Q: What chemical problem does this site pose for a binder?

A: The target, a PepSY-like domain-containing protein from Mesonia, presents strands and loops rich in lysine and arginine, with hydrophobic side chains among them. A nanobody has to accommodate that positive charge while covering the nonpolar patches. All structures and outcomes here are model predictions, untested by experiment.

Q: These are the sequences.

Target: MKILKIALLFFFGSITVYAQDLKMDEVPAKVVSTFEKEFLKANDVAWEKDKNNYKVAFKRNQMDYEVWYSSTEKEVKREVELLKSQLPKAVTKTLNKKYAAYKTGDAKMIKRASKKTLYRVEIEKENLEKIITFDENGSVLGVRTNR

Starting nanobody: QVQLVESGGGLVQAGGSLRLSCAASGRTLNVFVMGWFRQAQGKEREFVATIFLDNGKTYYTNSVKGRFTISRDDATNTVYLQMNSLKPEDTAIYYCAASDDPDPDEVYRPDFYQYWGQGTQVTVSS

Folding the sequences together gives this model.
């Protein structure tokens, strides 16, 4: 995480953090109903307004989810934290071949409406940190490195 | 989670130059693409230029090719737009945008970008 220094926001030297947590009644009832029908037994449910979408963060089956709904109740994106063992085998193969010296940290699946599924994996070696984005076939789509 | 702050806008004579800057802060390792859009009075926001932060590949709208150059400074998480040979039709609010999606086929679309700056005015006088 490379946080740029707090600059000018609100003149008080604090980081501008505008998390807009929503109470349940501030979310359209149809969006809440769609979420509840799809994710039975969700825990630690928290809603945020994210521009034109409603984001819900929750835990289910010991996994961390974030799901974005449009105001018309369509799911536009979901992110699911994954264990390394839950990555597609093709992704793990690429990690073992090209990044063998790195430890695998957090991994997630990113599913977007009408787009291919992405897998984003944090890896690290000593002070080097990389974030790699893969498709489901193990192809590397992008790499970001922090020194 | 990612904040973008533009600077460098202003008033300039036709034929002149400006350099816009966009500083990114927050979870910047999640950003793969940064770019610039502009919106003239009464018009839709339109793509100007974008740069991929992992490989430096750039894309430009046709009307700015040869006049505008997008570049980056990885040490400061800053992207620049050097605008040369400015014309009155370049007058607009310029917005910095960033995306966590590495797909190059969609960089021209505003809905590809999750993070936006507040905009900086560029005015080119004749």
């Amino acid at each position: 995480m490379k946080i740029l220094k707090i600059a000018l926001l609100f003149f008080f030297g604090s980081i501008t953090v505008y998390a807009q947590d929503l109470k349940m009644d501030e979310v359209p009832a149809k969006v809440v109903s769609t979420f509840e029908k799809e994710f039975l037994k969700a825990n630690d449910v928290a809603w945020e307004k994210d521009k034109n979408n409603y984001k819900v963060a929750f835990k289910r089956n010991q996994m961390d989810y974030e799901v974005w709904y449009s105001s018309t109740e369509k799911e536009v994106k979901r992110e699911v934290e994954l264990l390394k063992s839950q990555l597609p085998k093709a992704v793990t193969k690429t990690l073992n071949k090209k990044y063998a010296a790195y430890k695998t940290g957090d991994a997630k699946m990113i599913k977007r409406a009408s787009k291919k599924t992405l897998y984003r994996v944090e890896i690290e070696k000593e002070n080097l940190e990389k974030i790699i984005t893969f498709d489901e076939n193990g192809s590397v789509l992008g790499v970001r490195t922090n020194r | 989670q990612v904040q973008l702050v533009e600077s460098g806008g202003g008033l300039v004579q036709a034929g002149g130059s400006l350099r816009l800057s966009c500083a990114a802060s927050g979870r910047t390792l999640n950003v793969f693409v940064m770019g610039w859009f502009r919106q003239a009075q009464g018009k839709e926001r339109e793509f100007v230029a974008t740069i991929f932060l992992d490989n430096g590949k750039t894309y430009y709208t046709n009307s700015v090719k040869g006049r505008f150059t997008i570049s980056r400074d990885d040490a400061t998480n800053t992207v620049y737009l050097q605008m040369n040979s400015l014309k009155p039709e370049d007058t607009a609010i310029y917005y910095c945008a960033a995306s966590d999606d590495p797909d190059p086929d969609e960089v021209y679309r505003p809905d590809f970008y999750q993070y936006w700056g507040q905009g900086t005015q560029v005015t080119v006088s004749s």

Numbering runs sequentially along each chain, with no antibody scheme. What does G26D do in the binder's CDR1?

A: Gly26 has no stable contact with the target. Computed binding goes down, and the model cannot place the variant reliably. Contacts do not explain this, though the loop may need glycine's flexibility. The parent sequence stays.

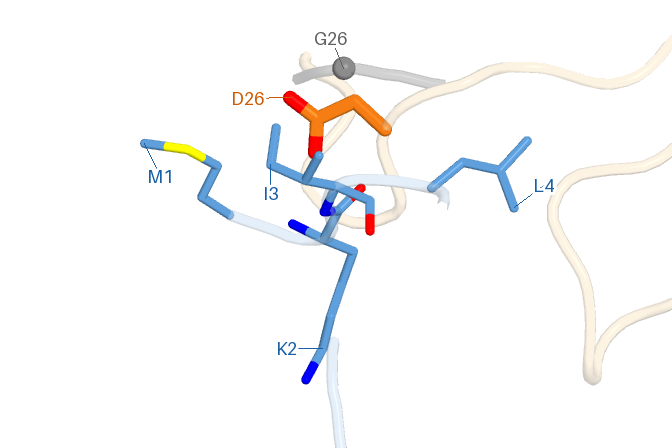
G26D laid onto the parent's pose near target Met1 to Leu4, with the old side chain gray, the new one orange and target residues blue. These views use one predicted model apiece and draw its polar contacts as dashes; the text goes by what most predictions agree on, which may be fewer bonds.

Q: What about N30S+V31I+L53F+D101Y?

A: In CDR1, Asn30 grazes target Ile131 and the Val31 backbone hydrogen-bonds to target Arg144, against which CDR2's Leu53 also rests. CDR3's Asp101 forms salt bridges with target Arg112 and Lys115. The calculation favors this variant, which becomes the parent sequence.

The pose shifts. Ser30 has no lasting contact, Ile31 and Phe53 keep their predecessors' interactions, and Tyr101 hydrogen-bonds to target Lys77 while lying against Arg112. Binder Asp103 now pairs with that arginine, though Asp100 loses its bridge to target Arg120. Aromatic rings may suit these arginines, but no substitution can be credited alone.

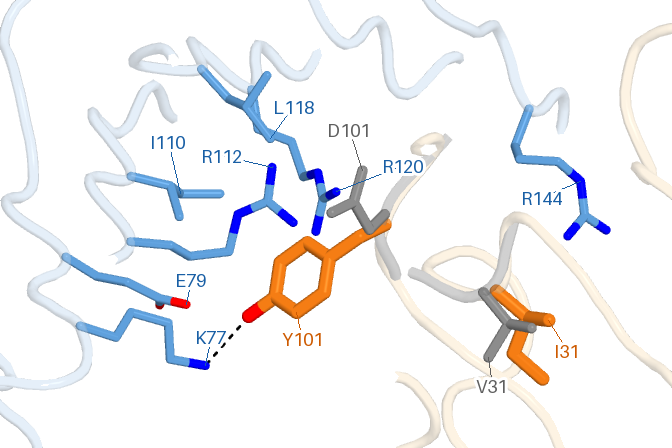
D101Y and V31I with target Lys77, Arg112, Arg120 and Arg144.

Q: And L29I+D54E+F112Y+Y113T?

A: Leu29 nestles against target Ile131 and Arg144 to Asn146, and Asp54 hydrogen-bonds to the target's Val143 backbone. In CDR3, Phe112 brushes target Arg112 and the Tyr113 backbone bonds to target Lys51. Computed binding falls sharply, so the parent sequence stands. No dependable pose emerges. Altered branching at 29 or extra length at 54 might spoil a close fit.

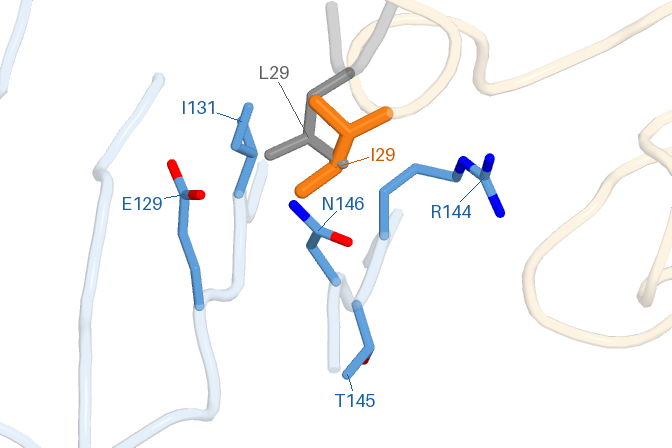
L29I with target Ile131, Arg144, Thr145 and Asn146.

Q: How does T28D+L29D+Y101D+E106Y fare?

A: The Thr28 backbone bonds to target Arg144, Leu29 and Tyr101 sit as described, and CDR3's Glu106 pairs with target Lys115. By the model, this variant is far less likely to bind, and it is dropped. Its placement is uncertain. Added acid is evidently not enough on this basic surface, perhaps because packing and a salt bridge are given up.

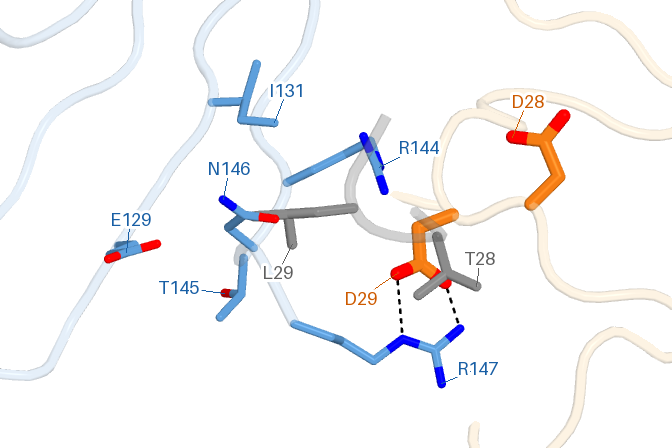
L29D and T28D with target Glu129, Ile131, Arg144 and Asn146.

Q: What happens with F112D?

A: Binder Phe112 makes only glancing contact with target Arg112. Computed binding goes up, and the substitution is carried forward. Asp112 finds no steady partner, while binder Glu106 moves its salt bridge from target Lys115 to Arg112, which binder Asp103 releases. General electrostatic attraction may help, but no direct contact accounts for the gain.

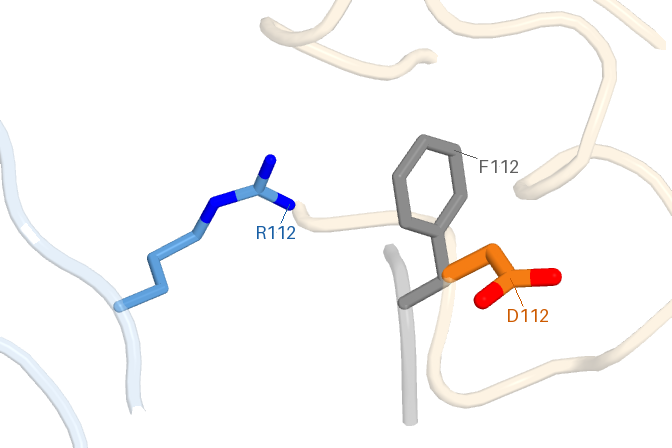
F112D with target Arg112.

Q: And F32M, in CDR1?

A: Phe32 lies against target Arg120, Ile131 and Gly142 to Arg144. The variant is disfavored by the calculation and set aside. Met32 keeps these contacts except Arg120, and the binder's framework Arg72 comes close to target Arg144. Lost packing and repulsion may both cost something in this background.

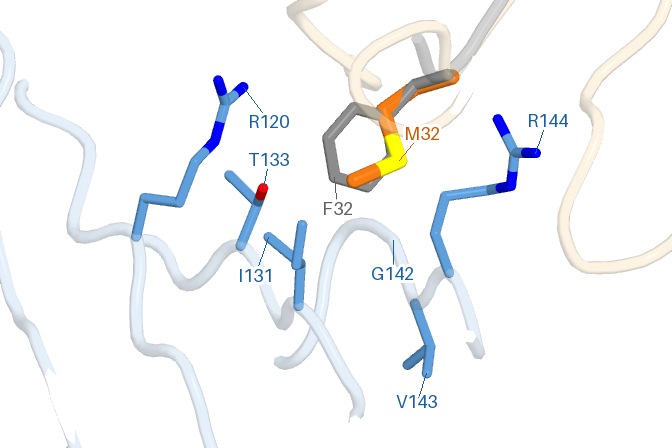
F32M with target Arg120, Ile131 and Gly142 to Arg144.

Q: What about T28V+F32M+D112F?

A: Thr28 now just skims target Arg144, Phe32 packs as before, and Asp112 has no regular partner. This combination is more likely to bind, by the model, and becomes the parent sequence.

The Val28 backbone bonds to target Arg144, Met32 rests on Gly142 and Arg144, and Phe112 makes no stable contact. Binder Asp74 and Asp103 gain salt bridges to target Arg144 and Arg112, and Glu106 returns to Lys115. Since F32M alone loses ground and D112F undoes a gain, either Val28 compensates or the effects depend on one another.

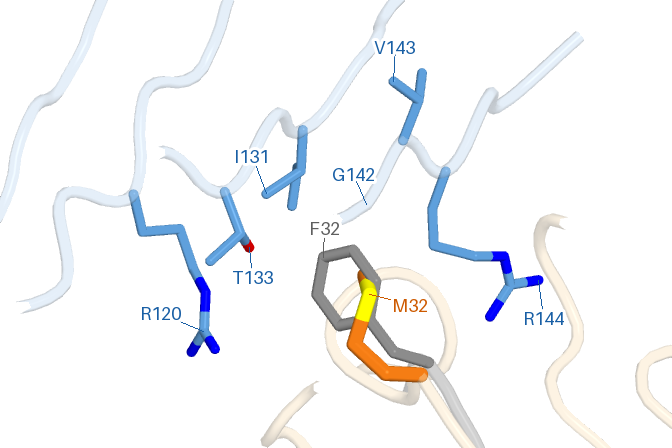
F32M with target Ile131, Thr133, Gly142 and Arg144.

Q: Does D103E in CDR3 change anything?

A: Asp103 forms a salt bridge with target Arg112. Computed binding is about the same, so Asp103 stays. Glu103 makes the same bridge, suggesting that either length can deliver the charge.

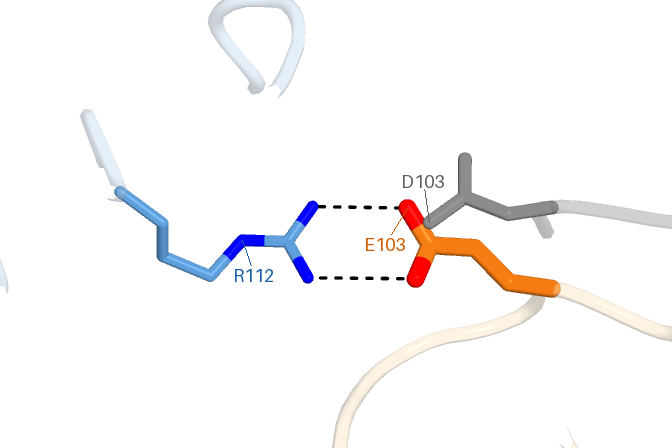
D103E with target Arg112.

Q: And Y101R?

A: Tyr101 still bonds to target Lys77 and leans on Arg112. The calculation strongly disfavors the substitution, and tyrosine is kept. The model offers no trustworthy complex. Arginine probably meets repulsion among the target's basic residues, besides giving up the ring's packing.

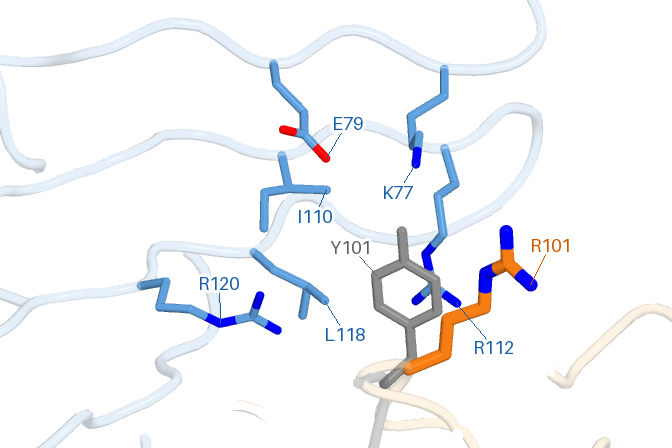
Y101R laid onto the parent's pose, with target Lys77, Ile110, Arg112 and Arg120.

Q: What does R27D+Y101S+E106R+Q114R do?

A: CDR1's Arg27 has no persistent contact, and Tyr101 sits as before. Glu106 pairs with target Lys115, and the backbone of CDR3's Gln114 bonds to target Lys51. Computed binding drops steeply, leaving the parent sequence in place. No pose is convincing. Reversing the charge that faces Lys115 is a plausible cause, as is losing the tyrosine.

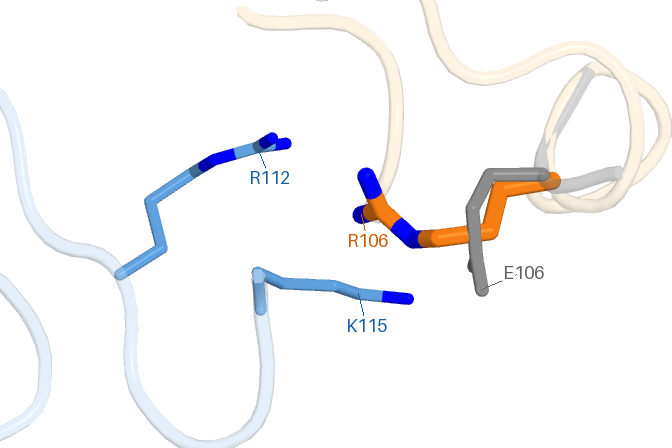
E106R laid onto the parent's pose, with target Arg112 and Lys115.

Q: And R27M on its own?

A: Arg27 holds no target residue consistently. The variant is much less likely to bind, by the model, and is discarded. It has no reliable placement, and the parent's contacts do not say why. Arginine might support the loop or attract nearby target Glu122.

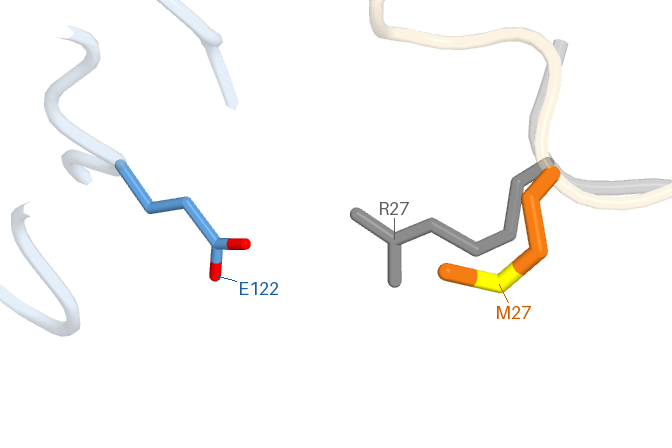
R27M laid onto the parent's pose, with target Glu122.

Q: What about P102L in CDR3?

A: Pro102 rests on target Leu141. Computed binding rises, and Leu102 joins the parent sequence. Its backbone hydrogen-bonds to target Thr133. Proline lacks an amide hydrogen and restricts the backbone, so replacing it may allow this bond. In CDR1, Leu29 gains a backbone bond to target Asn146 but leaves Ile131, while Met32 extends onto Ile131 and Val143. Binder Tyr101 stops packing against target Arg112.

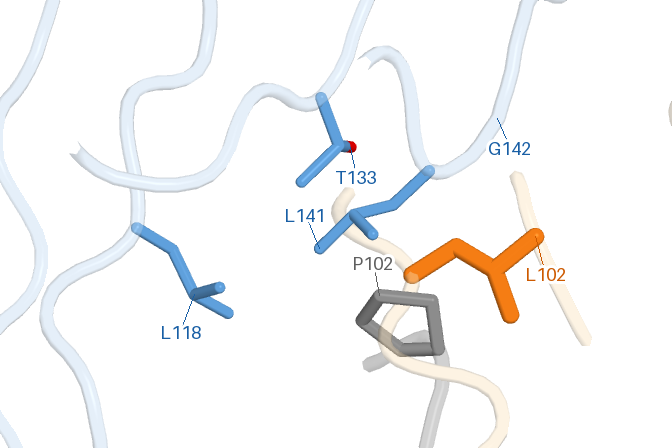
P102L with target Leu118, Thr133, Leu141 and Gly142.

Q: How does L102A+P104W+Y113V fare?

A: Leu102 has that bond to target Thr133, Pro104 lightly touches target Leu141, and Tyr113 has no firm contact. The variant is heavily disfavored by the calculation and is not kept. Its pose is unresolved. Alanine could make the same backbone bond, so lost leucine bulk or a reshaped CDR3 may be responsible.

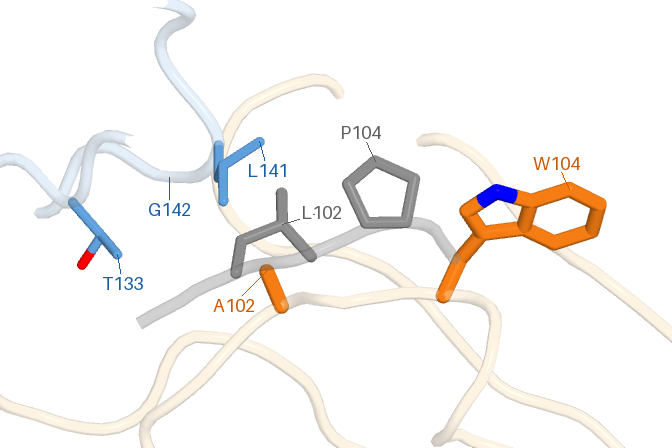
L102A and P104W with target Thr133, Leu141 and Gly142.

Q: And V28T+L29T+F52R+Y113F?

A: Val28 bonds through its backbone to target Arg144, and Leu29 both bonds to and lies against target Asn146. Neither CDR2's Phe52 nor Tyr113 engages the target steadily. Computed binding goes up, making this the parent sequence.

Thr28 keeps its bond, and the Thr29 backbone reaches both Arg144 and Asn146. Arg52 grazes target Leu141 and Gly142, and Phe113 stays out of contact. Binder Asp54 settles against target Arg144, while Glu106 loses Lys115. A closer fit along this strand may explain the gain, though the substitutions cannot be separated.

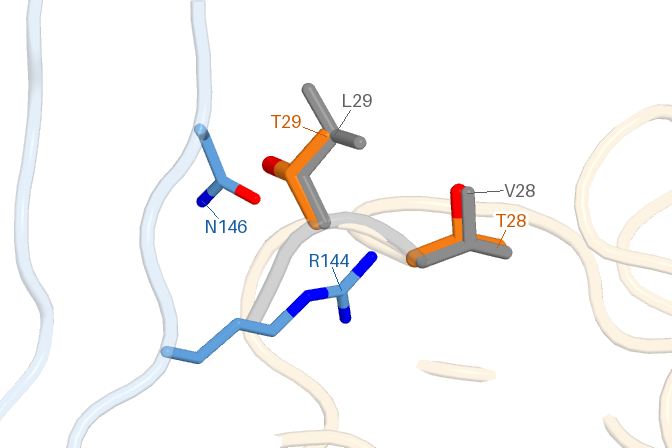
L29T and V28T with target Arg144 and Asn146.

Q: What happens with D54L+D100Y+L102N+D111Q?

A: Asp54 bonds to the target's Val143 backbone, and Leu102 to Thr133. CDR3's Asp100 bridges target Lys108 and Arg120, and Asp111 brushes target Lys115. By the model, binding becomes far less likely, so the parent sequence holds. The complex cannot be placed with confidence. Stripping acids from a binder that faces so much positive charge is a likely cause.

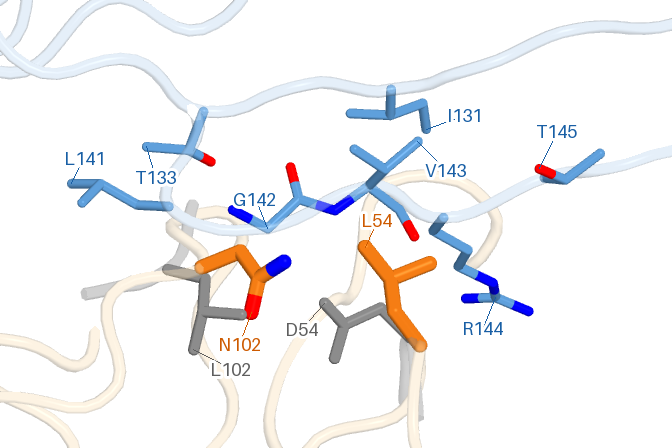
D54L and L102N laid onto the parent's pose, with target Thr133 and Leu141 to Arg144.

Q: And M32F+Y101D+L102P?

A: Met32 covers target Ile131 and Gly142 to Arg144, Tyr101 now lies on target Ile110 and Leu118, and Leu102 bonds to Thr133. Computed binding goes down a long way, and the variant is dropped. No credible pose remains, although all three residues come from the starting nanobody. The interface has probably come to depend on their replacements.

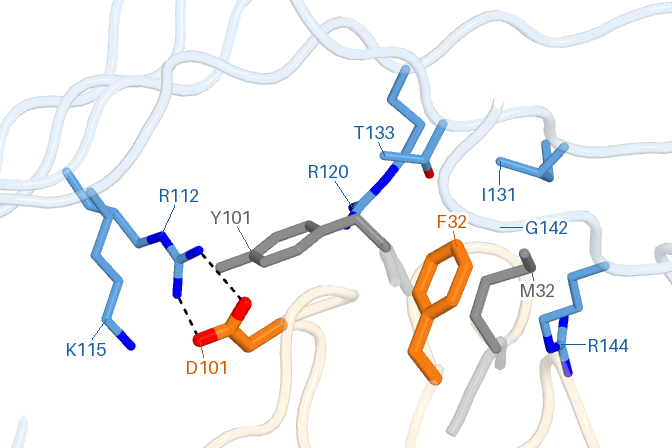
M32F and Y101D with target Arg112, Arg120, Ile131 and Arg144.

Q: Which design is best overall?

A: It is the parent sequence formed by V28T+L29T+F52R+Y113F, which the calculation favors far above the start, with a confidently predicted interface. Its net changes are L29T+N30S+V31I+F32M+F52R+L53F+D101Y+P102L+Y113F.

Final nanobody: QVQLVESGGGLVQAGGSLRLSCAASGRTTSIMVMGWFRQAQGKEREFVATIRFDNGKTYYTNSVKGRFTISRDDATNTVYLQMNSLKPEDTAIYYCAASDYLDPDEVYRPDFFQYWGQGTQVTVSS

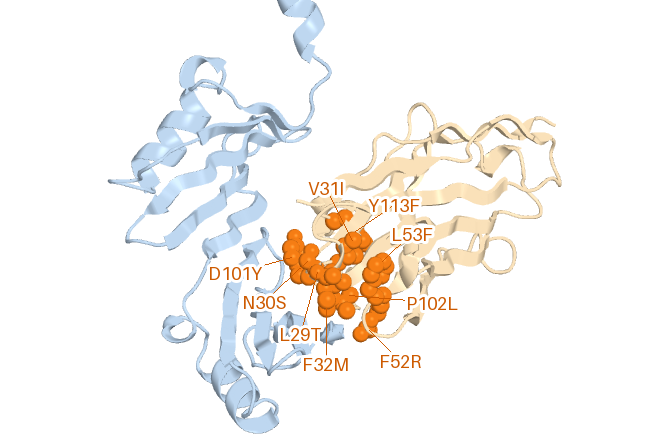
The final complex, with the target pale blue, the binder pale orange and side chains that differ from the start as orange spheres.

Q: What does this target want from a binder?

A: The predictions favor a close fit along the target strand from Gly142 to Asn146, centered on Arg144. Binder positions 28, 29 and 31 supply backbone hydrogen bonds, Met32 and Phe53 provide nonpolar packing, and Asp54 bonds to the strand's backbone. In CDR3, they favor tyrosine at 101 over target Ile110 and Leu118, and leucine over proline at 102, beside Thr133.

Acids in CDR3 meet the basic residues: binder Asp100 pairs with target Lys108 and Arg120, Asp103 and Asp105 with Lys116, and Glu106 with Arg112. Binder Arg27, which pairs with target Glu122 in the final model, is worth keeping, as is Gly26. The predictions argue against arginine at 101 and, less certainly because those changes come in groups, against removing the paired acids or trading packing residues for extra negative charge.